The target is a GNAT family acetyltransferase from Pseudomonadota. Its binding site centres on strands that include Leu79 to Ile84 and Arg115 to Thr118, bordered by helices and loops bearing aromatic and charged side chains.

Target sequence: MDEALAVNFQPWRPADRDAGLALFDSNVPKYFAEQERQDFLDHVDVLPGPYFLLMDAGDSPVGCGGYAREKDRPGSAALCWGMIRGDRHGQGLGDALLRFRLDQIAVDPAFHEVRIETSQFSRGFFARYGFVPTRQVVDGFAPGIDLIAMTLDLAAYRARRT

The starting design is an 83-residue minibinder: MAFGYRSLLDKESRRKRQVRVLLEKGKREGPDVKPTEEQLEELVEVFTPEEFEKSLEKYRGKDEKAFEVLKKVYELYLKKRSR

All structures and binding effects here are computed, and none is measured. Each round edits the parent, meaning the best design so far.

## Round 1: Phe3Tyr

Phe3, in the binder's N-terminal loop, rests against target Ile84. The Phe3Tyr variant shows essentially unchanged predicted binding. The tyrosine only grazes target Gly82, and its hydroxyl finds no steady partner, so Phe3 stays.

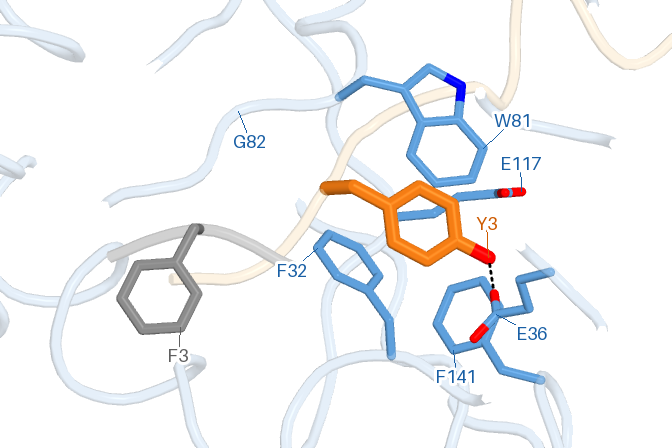
Phe3Tyr near target Trp81 and Gly82, with the old binder overlaid on the new pose, the old side chain gray, the new orange and target residues blue. The close-ups each come from a single predicted structure, whose polar contacts are dashed; the text goes by what most predictions agree on, which may be fewer bonds.

## Round 2: Glu57Met and Lys80Tyr

These residues, in binder helices 3 and 4, have no lasting target contact. According to the prediction, the variant binds much like the parent. The replacements also stay off the target, which probably explains the tie, although binder Tyr5 loses its backbone bond to target Gly82. Neither is kept.

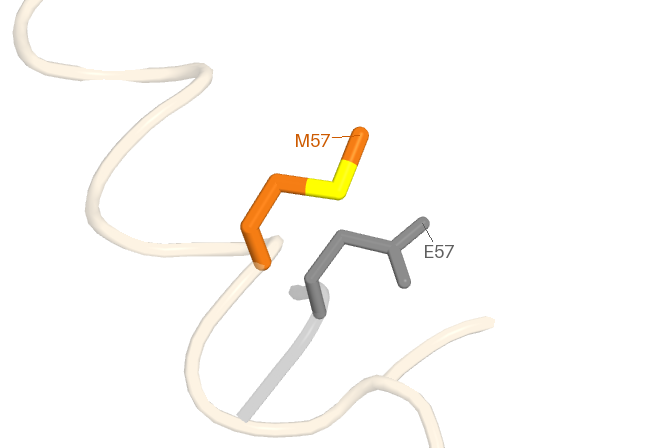
Glu57Met, with no target residue close enough to draw.

## Round 3: Phe3Leu

Leucine replaces the binder ring that leans on target Ile84. After Phe3Leu, the binder likely binds as before. Leucine reaches Ile84 too, suggesting that this contact does not need an aromatic ring. The parent stands.

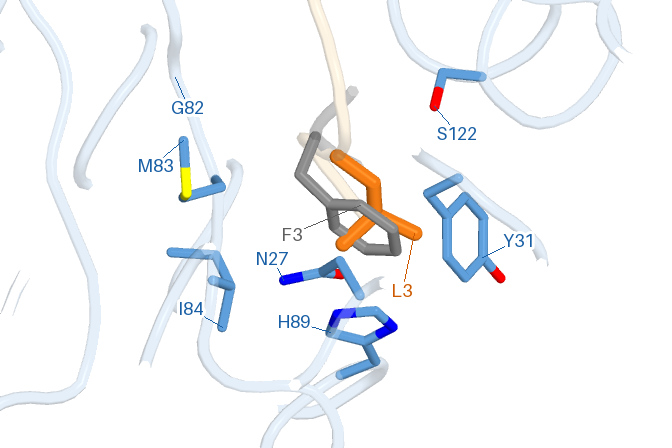
Phe3Leu near target Gly82, Met83 and Ile84.

## Round 4: Tyr5His

Tyr5, on the binder's strand, pairs its backbone with target Gly82, lies against Phe126 and hydrogen-bonds to Arg101. Versus the parent, Tyr5His is predicted to bind better. Histidine keeps those interactions, adds a side-chain hydrogen bond to the Gly82 backbone and touches target Leu79 and Thr118. A compact ring able to donate and accept hydrogen bonds seems to suit this partly polar spot. His5 is carried forward.

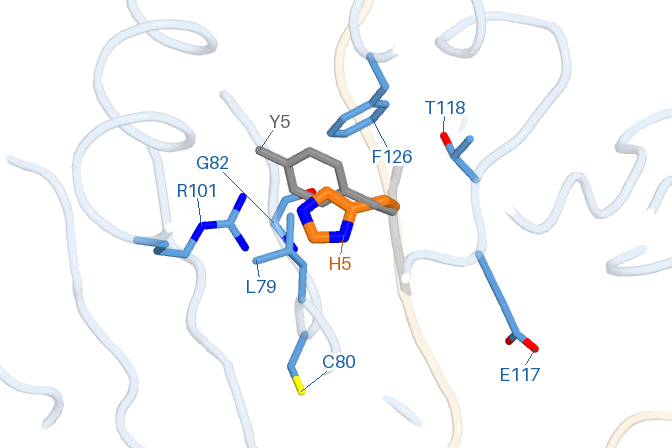
Tyr5His among target Leu79, Gly82, Arg101, Thr118 and Phe126.

## Round 5: His5Phe

The binder's His5 hydrogen-bonds to target Gly82 and Arg101. The His5Phe variant shows reduced predicted binding. Phenylalanine still contacts both, but its side chain cannot make those bonds, and its backbone now pairs with target Trp81. Filling the space apparently does not replace the polar contacts, so His5 stays.

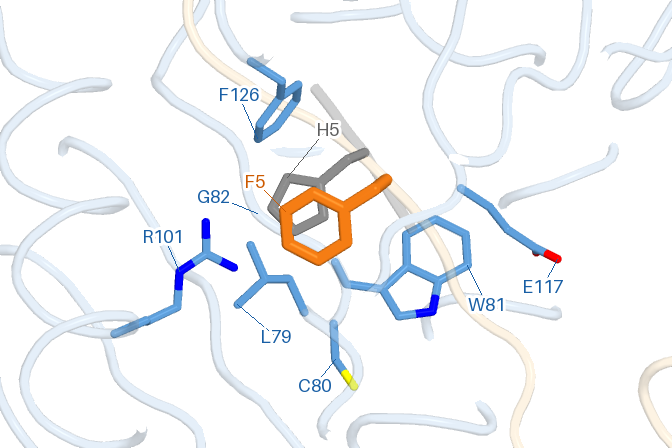
His5Phe near target Trp81, Gly82, Arg101 and Phe126.

## Round 6: Arg6Met and Glu41Arg

Arg6, on the binder's strand, lies against target Phe32, Trp81 and Phe141, forms a salt bridge with Glu36 and hydrogen-bonds to the backbones of Tyr31 and Glu117. Binder Glu41, in helix 2, just brushes target Arg135.

The prediction has this pair binding worse than the parent, and it is dropped. Met6 touches only target Cys80 and Trp81, while Arg41 makes no stable contact. Losing arginine's network is the likelier cause, but the edits are not separated.

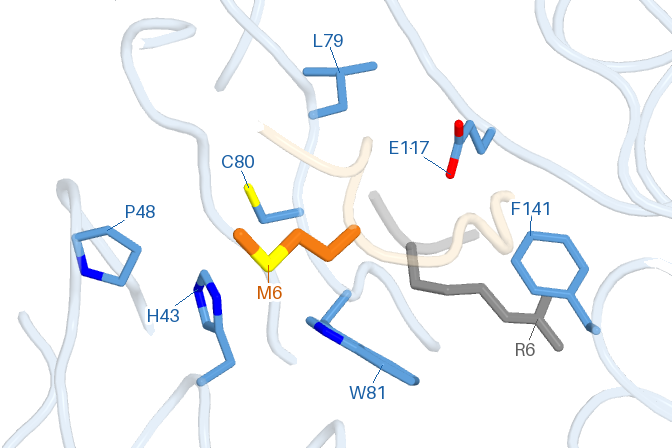
Arg6Met near target Cys80, Trp81, Glu117 and Phe141.

## Round 7: Ala2Gly

Ala2, in the binder's opening loop, sits against target Tyr31. After Ala2Gly, binding likely stays about the same. Glycine skims Tyr31 and nearby residues, while binder Met1 picks up target Gly90. The methyl group appears to contribute little, and the parent is unchanged.

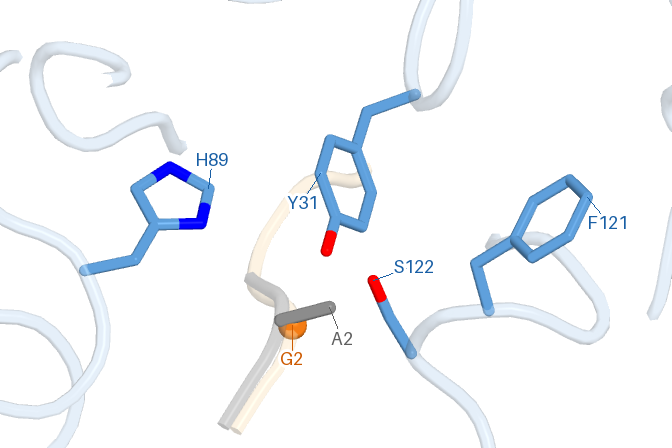
Ala2Gly near target Tyr31, His89, Phe121 and Ser122.

## Round 8: Arg20His

From binder helix 1, Arg20 contacts target Gln35 and forms a salt bridge with Asp39. Versus the parent, Arg20His is expected to bind worse. Histidine hydrogen-bonds to Gln35 but loses the bridge, and binder Ser7 loses its backbone partners on the target. A shorter, mostly neutral side chain may suit this acidic patch less well. Arg20 stays.

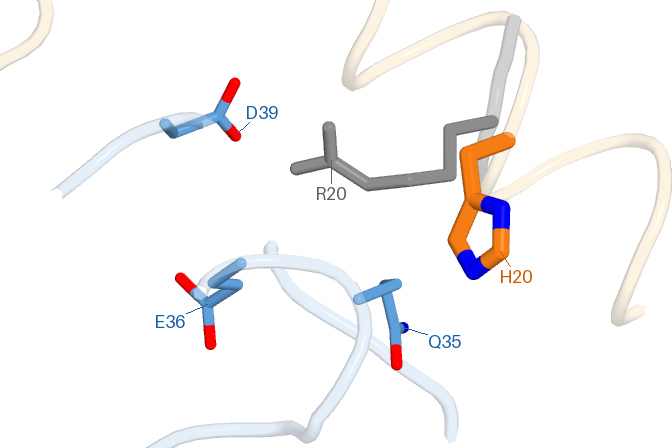
Arg20His beside target Gln35, Glu36 and Asp39.

## Round 9: Leu8Arg

Leu8, in the loop after the binder's strand, has only a glancing contact with target Glu117. The Leu8Arg variant shows weaker predicted binding and is discarded. Arginine gains a salt bridge with target Asp39, while binder Ser7 loses its hydrogen bond to the Glu117 backbone. The contacts do not clearly explain the result, but an added salt bridge is no guarantee of progress.

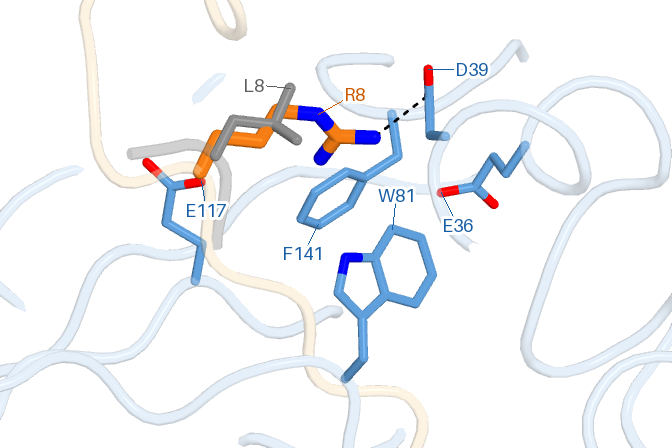
Leu8Arg near target Glu36, Asp39 and Glu117.

## Round 10: Arg20Glu

This edit reverses the charge of the binder residue that meets target Gln35 and Asp39. According to the prediction, the variant binds far worse than the parent. No reliable pose emerges, so its contacts cannot be read. Repulsion from target Glu36 and Asp39 is a plausible cause, and Arg20 remains.

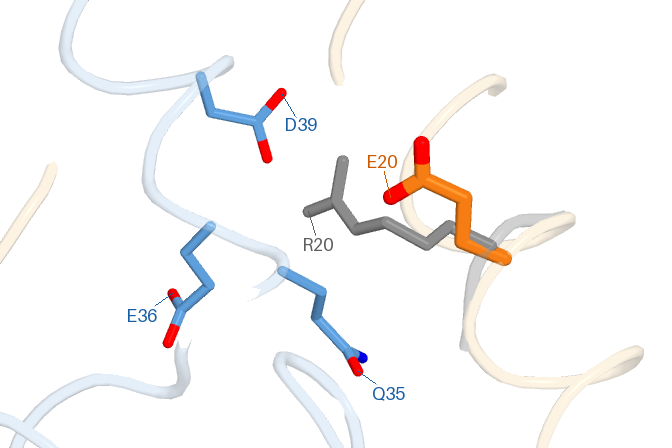
Arg20Glu with target Gln35, Glu36 and Asp39.

## Round 11: Glu24Asp and Gln39Met

Binder Glu24, in helix 1, grazes target Gln35, and binder Gln39, in helix 2, grazes Val137 and Val138. After both edits, the binder likely binds as before. Asp24 hydrogen-bonds to Gln35 and Met39 settles against Val137, but these peripheral contacts seem to add little. Neither edit is retained.

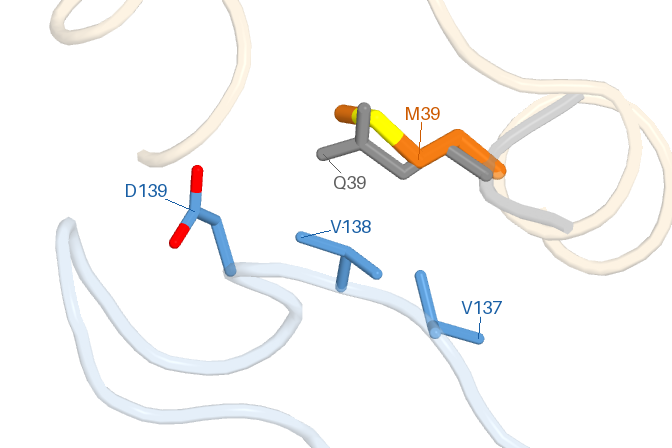
Gln39Met near target Val137, Val138 and Asp139.

## Round 12: Ser7Phe

Ser7, just past the binder's strand, hydrogen-bonds to the backbones of target Leu79 and Glu117. Versus the parent, Ser7Phe is predicted to bind far better and becomes the new parent.

The ring gives up those bonds to lie against target Glu70, Ala78, Arg115, Ile116 and Glu117. It probably buries surface that serine left open, since even charged side chains offer nonpolar stems. Binder Leu8 also gains contact with target Asp39, while binder Arg20 loses its salt bridge there, so that bridge appears dispensable in this design.

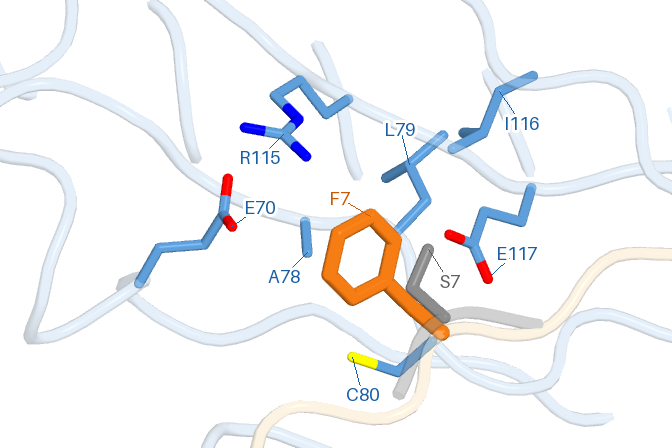
Ser7Phe among target Glu70, Ala78, Arg115, Ile116 and Glu117.

## Round 13: Ala2Leu

Binder Ala2 now touches target Tyr31 and Phe121, and its backbone hydrogen-bonds to Ser122. The Ala2Leu variant shows about the same predicted binding. Leucine moves over to target Met83, Gly94 and Phe125, while binder Phe3 loses Gly82 and Met83. The N-terminus seems merely to trade contacts, and Ala2 stays.

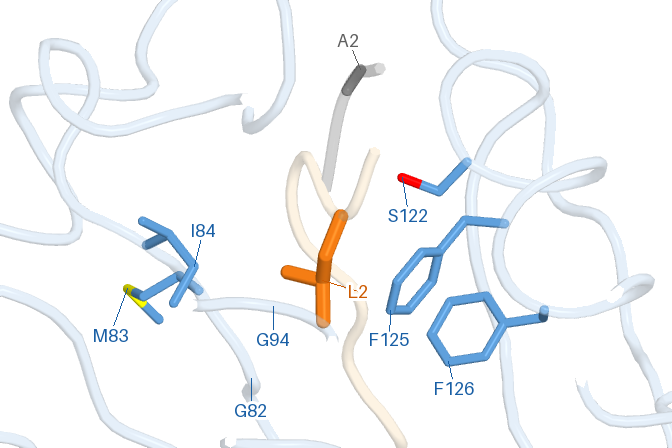
Ala2Leu near target Met83, Gly94 and Phe125, with the old binder overlaid on the new pose.

## Round 14: Arg6Glu

Binder Arg6 still sits among target Phe32, Trp81 and Phe141, paired with Glu36. The prediction puts Arg6Glu far below the parent in binding, so it is rejected. Glutamate contacts only Trp81, and binder His5 shifts toward the vacated Phe32 and Phe141. A negative charge is probably ill suited to a pocket of aromatic faces beside an acid.

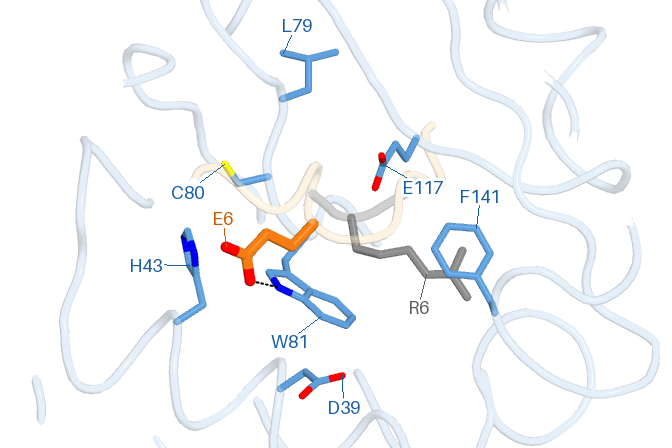
Arg6Glu near target Trp81, Glu117 and Phe141.

## Round 15: Met1Ile

The binder's first residue lies on target Gly124 and Phe125. After Met1Ile, binding is likely about the same. Isoleucine leaves that patch and only brushes target His89 and Gly90, suggesting that the chain's tip matters little. The parent stands.

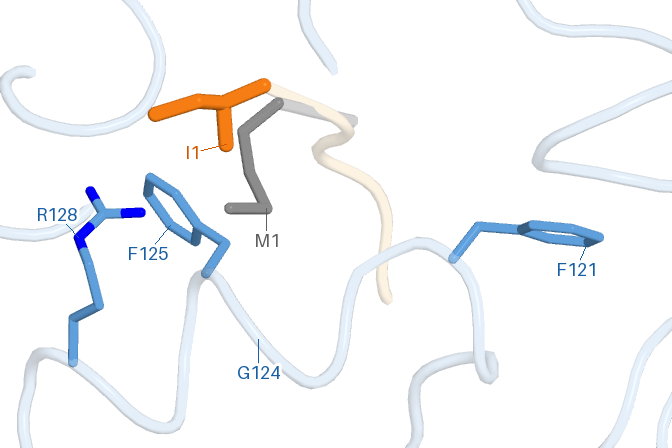
Met1Ile near target Phe121, Gly124 and Phe125.

## Round 16: Phe3Tyr and Gly4Ala

In the current parent, Phe3 nestles among target Gly82, Met83, Ile84, Gly94, Leu97, Phe125 and Phe126. Gly4, on the binder's strand, hydrogen-bonds through its backbone to target Thr118 and Ser122.

Versus the parent, the pair is predicted to bind better, and both edits are kept. Tyr3 holds the same pocket, adding contact with target Leu98, backbone pairing with Ile84 and a hydrogen bond to Arg101. Ala4 keeps glycine's bonds and reaches target Phe32. Either could help: Phe3Tyr alone was neutral in round 1, but on a parent whose ring sat differently, so the credit cannot be divided.

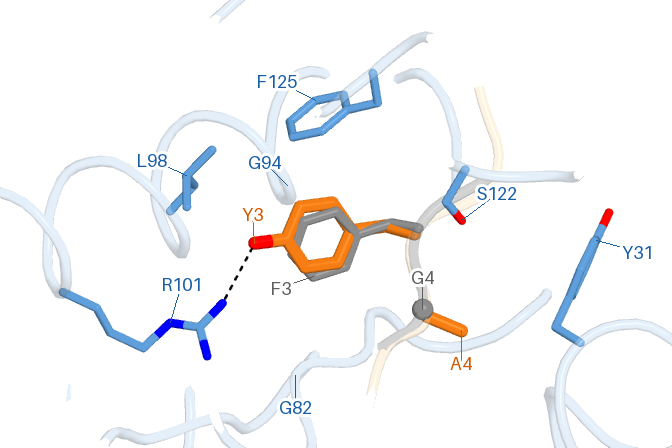
Phe3Tyr and Gly4Ala near target Gly82, Leu98, Arg101 and Ser122.

## Round 17: Arg6Ala

This edit trims the binder side chain that spans target Tyr31, Phe32, Glu36, Trp81 and Phe141. The Arg6Ala variant shows greatly reduced predicted binding. Alanine retains only Trp81. Since it introduces no opposing charge, the loss suggests that arginine's own contacts matter, and Arg6 stays.

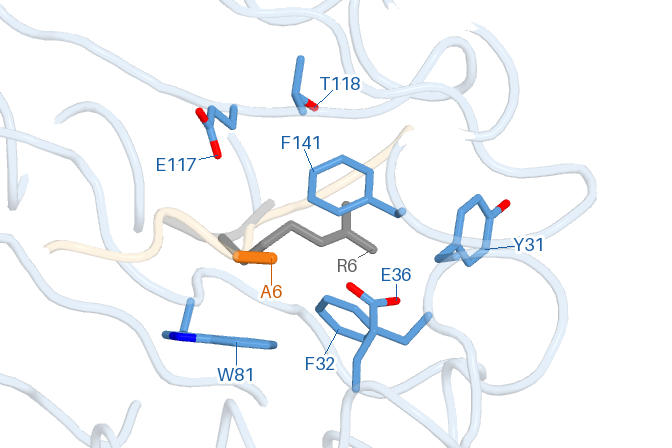
Arg6Ala among target Tyr31, Phe32, Glu36, Trp81 and Phe141.

## Round 18: Arg6Lys and Leu9Pro

Binder Arg6 links the target's aromatic pocket to Glu36 and the Tyr31 backbone, while Leu9, in the following loop, rests on target Pro48, Ala68 and Cys80. According to the prediction, the variant binds far worse than the parent, and it is dropped.

Lysine preserves the aromatic contacts and salt bridge but misses the Tyr31 hydrogen bond. Proline leaves leucine's patch and only skims target Arg69, Glu70 and Lys71. The lost bond, the lost packing or proline's backbone constraint could each be responsible.

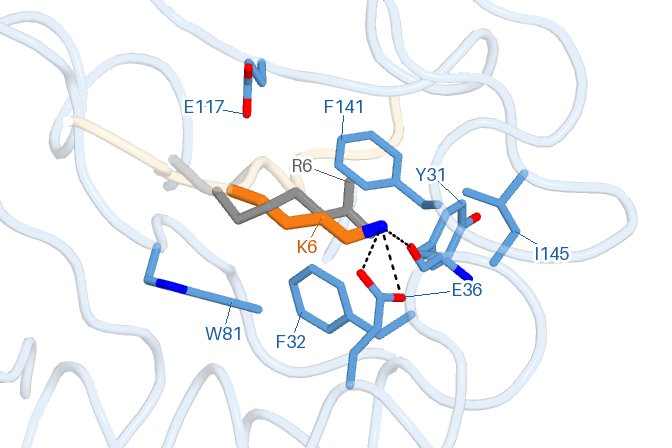
Arg6Lys among target Tyr31, Phe32, Glu36, Trp81 and Phe141.

## What the predictions favor

The best design is the round 16 variant, carrying Phe3Tyr, Gly4Ala, Tyr5His and Ser7Phe. It has a confidently modelled interface and is predicted to bind far better than the start.

Its sequence is: MAYAHRFLLDKESRRKRQVRVLLEKGKREGPDVKPTEEQLEELVEVFTPEEFEKSLEKYRGKDEKAFEVLKKVYELYLKKRSR

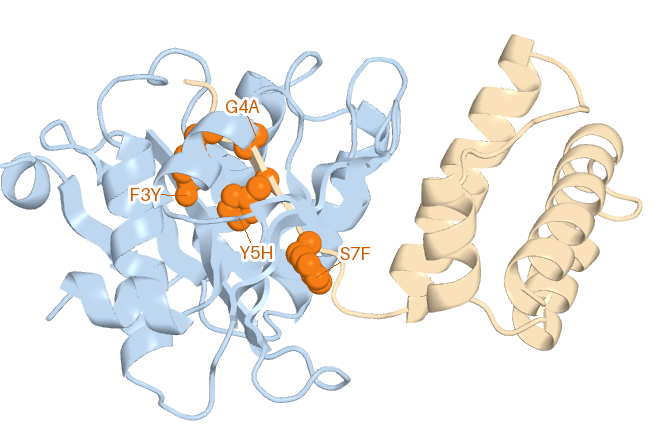
The final complex, with the target pale blue, the binder pale orange and side chains that differ from the start as orange spheres.

Binder positions 3 to 9 carry most of the modelled interface. The predictions favor tyrosine at 3 together with alanine at 4, placing a ring in the target's hydrophobic pocket with its hydroxyl toward Arg101. Position 5 does best with a compact polar ring that bonds to target Gly82 and Arg101. Position 6 favors arginine, which meets aromatic faces, an acid and a backbone at once, and position 7 favors a broad hydrophobic ring over serine. Leucine is worth retaining at 8 and 9, though the evidence for 9 comes from a paired edit. Arginine is preferred at 20, beside the target's acidic helix.

The predictions argue against acids at binder positions 6 and 20, alanine at 6, histidine at 20, phenylalanine at 5 and arginine at 8. The edits tried at positions 1 and 2, at 24 and 39, and on the distant helices make little predicted difference.